Researcher: The target is a PD(D/E)XK endonuclease domain-containing protein from Paracoccaceae, possibly a single domain of it.

Target: MPVQMPLANLTLPPVALHDAAAVSALWSFPDLDTGTLCHHAKILGEAGERFVDSILLRFGMLPLALPEHSSADRLVLHPCAVLKLQVKTATAQRGGGWHFNISKGYNHSPGGVGPYAASDFDLLALVVLPENVVRFSRDRRSSQRIMRSEIAGLRADPRASLEEAMLALGLAAPAPPDNGLAALEGPALIP

Starting minibinder: SNMTIEEQKQELTYQIEYYIDRAKELSKKIREGTATEKDRKDFENALATAVELIFQYEPVKAQQ

Where do they meet?

Modeller: At a largely hydrophobic patch of strands, including target Leu64, Leu75 and Val82, bordered by Lys84 and loops carrying Pro67 and Asp122. Binder helices 1 and 2 lie against it. All structures and binding outcomes here are computed, not measured.

Researcher: What do the binder changes Ser27Asn, Phe43Tyr and Val51Ile do?

Modeller: They are predicted to boost binding, making this variant the incumbent, the design that further changes build on. On helix 1, Asn27 rests against target Val82, which serine only grazes. On helix 2, Tyr43 keeps its Val82 contact, while the larger Ile51 reaches target Leu77 as well as Leu64. Fuller packing probably helps.

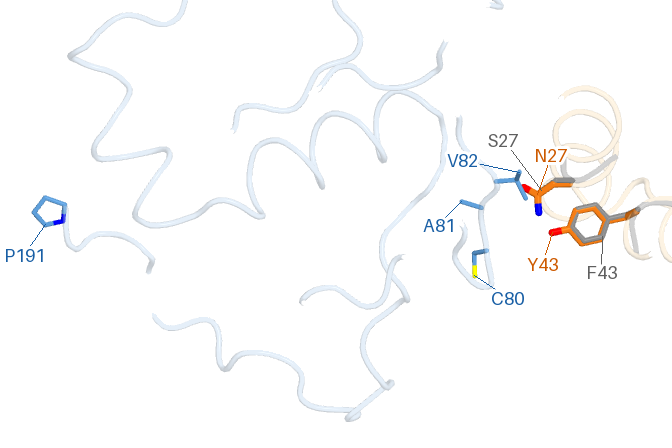
Phe43Tyr and Ser27Asn, with old side chains gray, new ones orange, and target residues including Cys80 and Val82 blue. In every panel, a dashed line is a polar contact in that particular model; the text goes by what most predictions agree on, which may be fewer bonds.

Researcher: And Leu47Thr, Ile51Arg and Tyr57Gln, all on helix 2?

Modeller: Predicted affinity falls. The binder shifts, and its Asp21 loses a salt bridge to target Lys84. Arg51 still meets target Leu64 and Leu77, but a charge probably suits these leucines poorly.

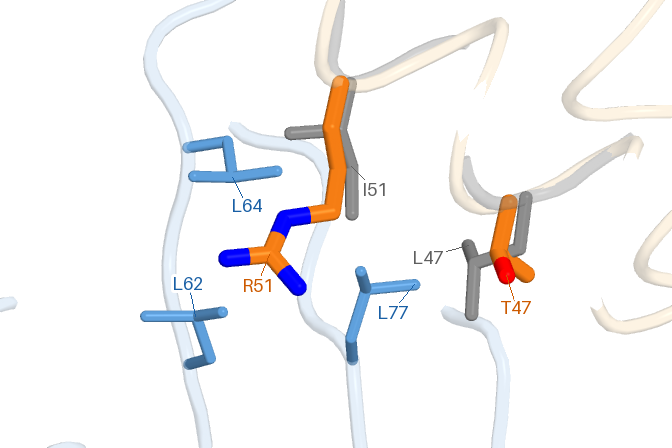
Ile51Arg and Leu47Thr near target Leu64 and Leu77, with the old binder overlaid on the new pose.

Researcher: What about Glu17Leu, Ile51Met and Tyr57Phe?

Modeller: They are computed to be strongly unfavorable. Leucine on helix 1 cannot reproduce Glu17's hydrogen bond to target Ser71 or salt bridge to Lys84. That may be the cost, since Met51 and Phe57 keep their partners in a shifted pose.

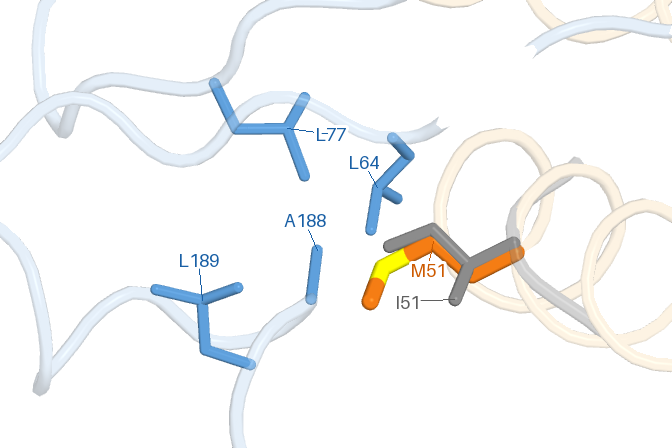
Ile51Met near target Leu64 and Leu77, with the old binder overlaid on the new pose.

Researcher: Thr13Trp, Ile51Leu and Tyr57Gln?

Modeller: Predicted affinity falls sharply. Trp13 on helix 1 gains a hydrogen bond to the target Glu68 backbone, but the binder moves. Leu51 only skims the target's leucines, and binder Ile54 leaves target Leu64 and Leu75. Added loop contact apparently cannot replace strand packing.

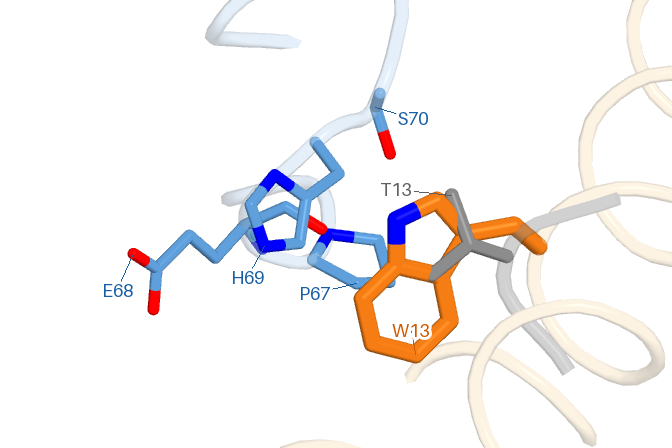
Thr13Trp beside target Pro67, Glu68 and His69.

Researcher: How about Lys9Gly, Ile20Met and Asp21Arg, along helix 1?

Modeller: They are predicted to destabilize the complex severely. No reliable placement emerges, so explanations are tentative. Arg21 puts a positive charge where aspartate pairs with target Lys84, and glycine may loosen the helix.

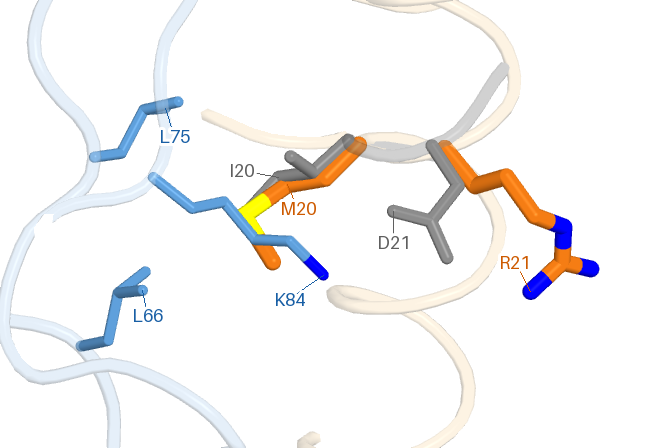
Ile20Met and Asp21Arg near target Leu75 and Lys84, with the variant overlaid on the earlier pose.

Researcher: Thr13Trp again, with Ile54Met and Tyr57Trp?

Modeller: This variant is predicted to diminish binding greatly. Met54 and Trp57 keep their partners, but Trp13 trades target Pro67 for Ser70, and binder Ile20 loses target Leu66. The added bulk may displace the helices.

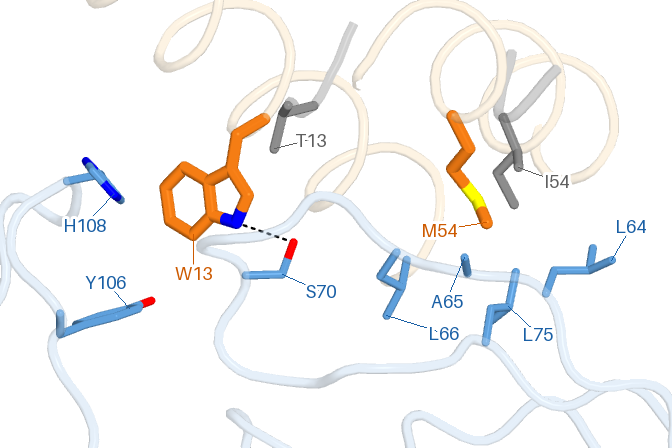
Ile54Met and Thr13Trp with target Leu64, Leu66, Ser70 and Leu75.

Researcher: What happens with Lys9Pro, Ile16Arg and Leu47Lys?

Modeller: Predicted affinity falls steeply. Arg16 and Lys47 bring charges against nonpolar target Pro67 and Leu77, and binder Thr13 slips off Pro67. Proline may also distort helix 1.

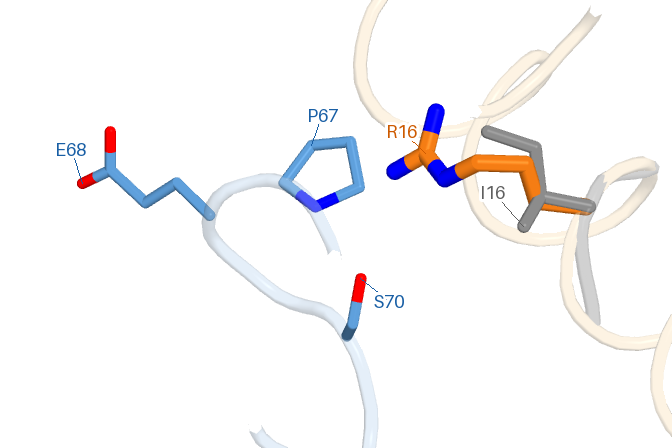
Ile16Arg near target Pro67, with the old binder overlaid on the new pose.

Researcher: Met3Gln, Asn27Ala and Tyr57Phe?

Modeller: The set is computed to be highly unfavorable. Binder position 3, in a loop, has no stable partner either way, and Phe57 stays on target Pro67. The short Ala27 loses target Val82 as the pose shifts, which plausibly contributes.

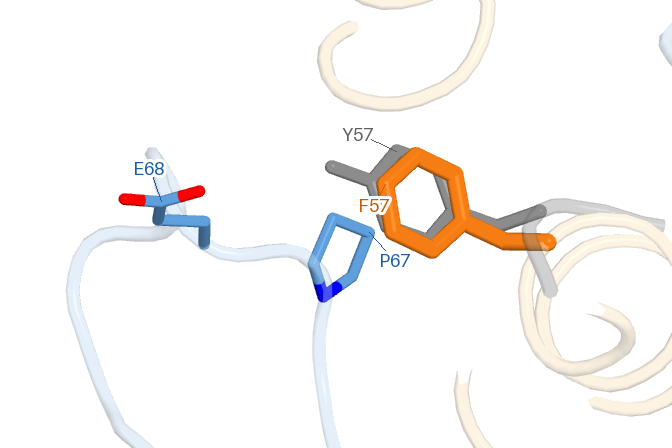
Tyr57Phe near target Pro67 and Glu68, with the old binder overlaid on the new pose.

Researcher: And Lys9Met, Ile20Val and Lys24Phe?

Modeller: They are predicted to destabilize the complex markedly. The smaller Val20 no longer reaches target Leu66, and Phe24 cannot form lysine's salt bridge to target Asp122. Binder Glu17 also loses its polar partners, so helix 1 seems to give up both packing and charge pairing.

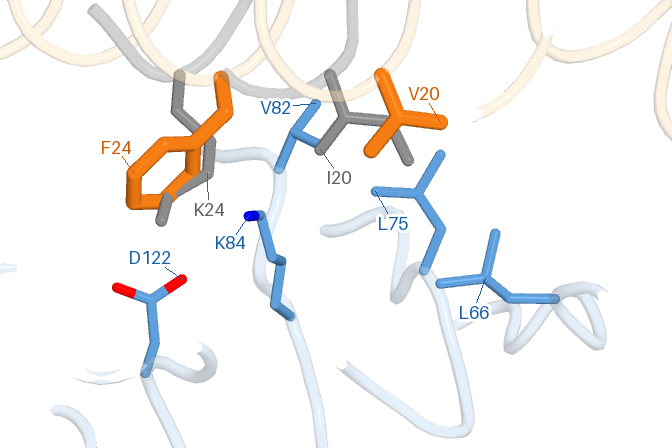
Lys24Phe and Ile20Val with target Leu66, Lys84 and Asp122.

Researcher: Glu17Asp, Ile54Val and Tyr57Leu?

Modeller: Predicted affinity falls a long way. Asp17 bonds to target Ser70 instead of Ser71 and Lys84. Val54 retains target Leu64 but loses Leu66 and Leu75, suggesting that these shorter side chains lack reach.

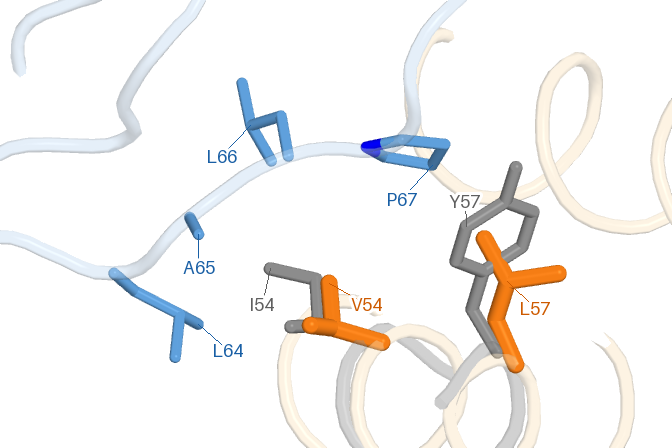
Ile54Val and Tyr57Leu near target Leu64 and Pro67, with the old binder overlaid on the new pose.

Researcher: What if Glu17Asp comes with Arg31Tyr?

Modeller: That pair is computed to be unfavorable. Tyr31 on helix 1 keeps target Leu171 and bonds to the Ala172 backbone, but Asp17 merely brushes target Ser70. The new bond apparently does not offset those lost.

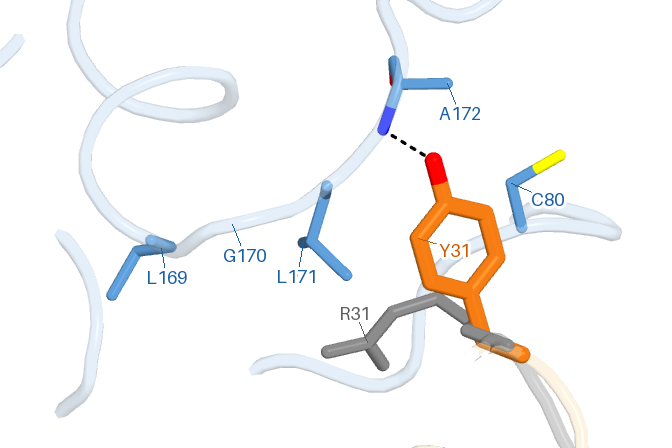
Arg31Tyr beside target Leu171 and Ala172.

Researcher: Glu17Asn with Ile51Phe?

Modeller: They are predicted to diminish binding substantially. Asn17 makes only glancing contact. Phe51 stays on the target's leucines, but its ring may crowd them, as the pose shifts and binder Ile54 loses target Leu75.

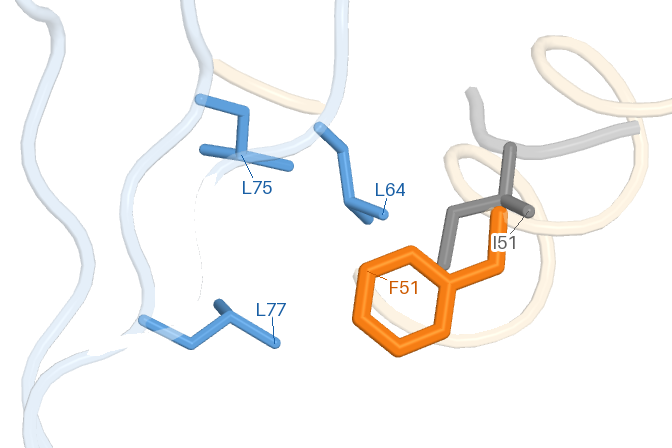
Ile51Phe among target Leu64, Leu75 and Leu77.

Researcher: What of Glu58Gln, Pro59Lys and Ala62Glu, toward the end of helix 2?

Modeller: Predicted affinity rises, and this variant becomes the incumbent. The contacts do not explain it: Gln58 only grazes target Ala65, and the others have no stable partner. Removing proline may steady the helix.

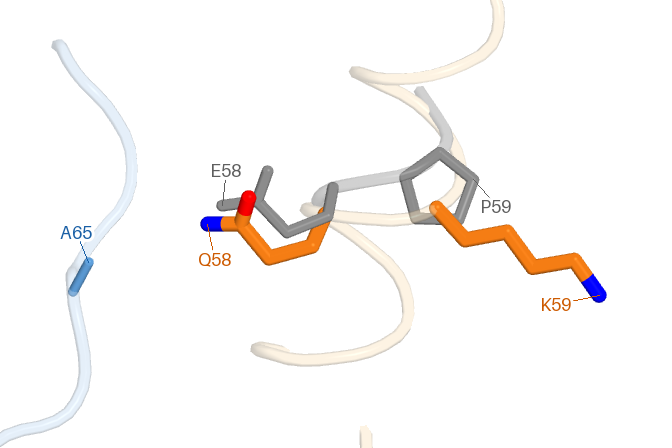
Glu58Gln and Pro59Lys with target Ala65.

Researcher: Glu17Tyr and Leu47Gln?

Modeller: They are predicted to stabilize the complex, and both join the incumbent. Tyr17 hydrogen-bonds to target Ser70. Gln47 keeps target Val82, adds Leu77 and bonds to the His78 backbone. The binder resettles, giving up its salt bridges to target Lys84, while its Lys24 and Asn27 bond to the backbones of target Val82 and Cys80. This network may outweigh the lost charge pairs, though neither change can be credited alone.

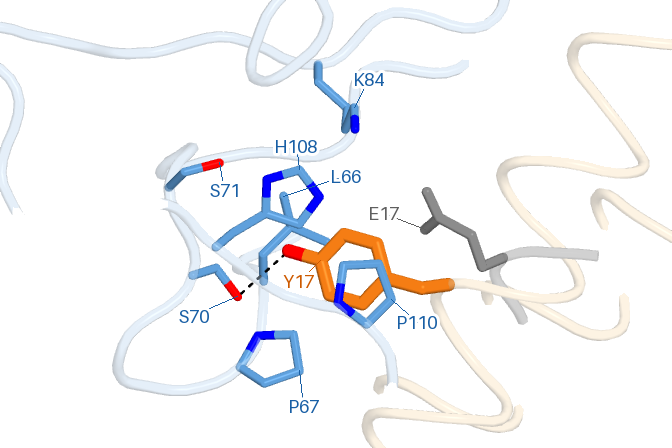
Glu17Tyr with target Ser70, Ser71 and Lys84.

Researcher: What do the reversions Tyr17Glu, Tyr43Phe and Gln47Leu do?

Modeller: Predicted affinity falls. The salt bridges to target Lys84 return, but Phe43 and Leu47 lack the polar groups that bond to the backbones of target Pro79 and His78. Binder Lys24 loses its backbone bond too, supporting the idea that this network matters.

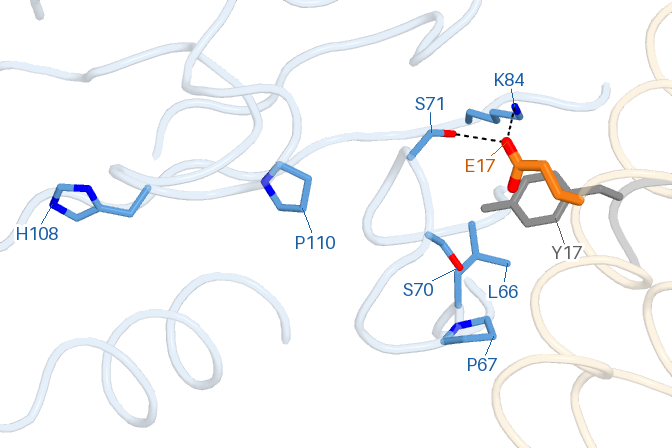
Tyr17Glu with target Ser70, Ser71 and Lys84.

Researcher: Lys24Ala, Arg31Glu and Gln47Glu?

Modeller: They are computed to be very unfavorable, and the binder's position becomes uncertain. Ala24 cannot pair with target Asp122, and Glu47 lacks glutamine's hydrogen-bond donor. Those losses, or the added negative charge, could be responsible.

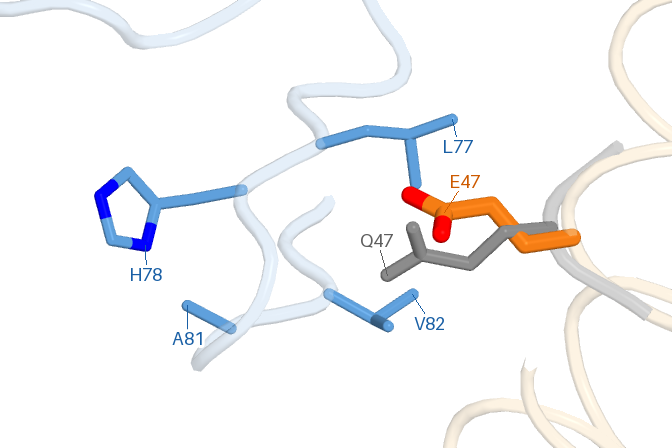
Gln47Glu near target Leu77, His78 and Val82, with the variant overlaid on the earlier pose.

Researcher: And Ile16Ala, Ala50Gly and Gln58Ala?

Modeller: They are predicted to diminish binding drastically, again without a dependable pose. Ala16 probably sacrifices packing against target Pro67, and Gly50 may weaken helix 2 beside target Leu75.

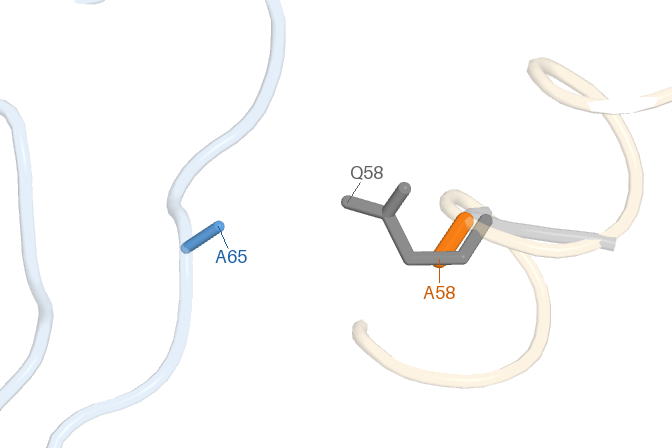
Gln58Ala near target Ala65, with the variant overlaid on the earlier pose.

Researcher: Which design comes out best?

Modeller: The incumbent carrying Glu17Tyr, Ser27Asn, Phe43Tyr, Leu47Gln, Val51Ile, Glu58Gln, Pro59Lys and Ala62Glu. Its predicted affinity is far above the starting design's, and its interface is modelled with confidence.

Its sequence: SNMTIEEQKQELTYQIYYYIDRAKELNKKIREGTATEKDRKDYENAQATAIELIFQYQKVKEQQ

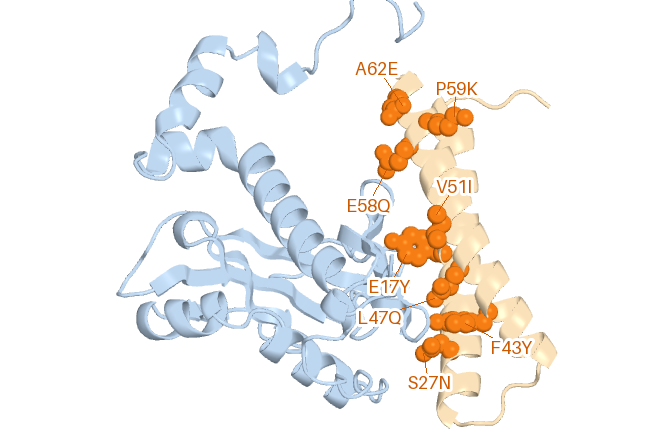
The final complex, with the target pale blue, the binder pale orange and side chains that differ from the start as orange spheres.

Researcher: So what does this target want from a binder?

Modeller: The predictions favor isoleucines at binder positions 20, 51 and 54 over the target's leucines, with binder Thr13, Ile16 and Tyr57 around target Pro67. They also favor neutral hydrogen-bonding side chains: Asn27, Tyr43 and Gln47 for the target backbone from His78 to Cys80, and Tyr17 for target Ser70. Binder Lys24 supplies a positive charge for target Asp122, as Lys9 and Lys61 do for target Glu68.

They disfavor charges against the nonpolar patch, shortened packing residues, tryptophan at binder position 13, and glycine or proline within the helices. Because the changes come in groups, each preference remains an inference.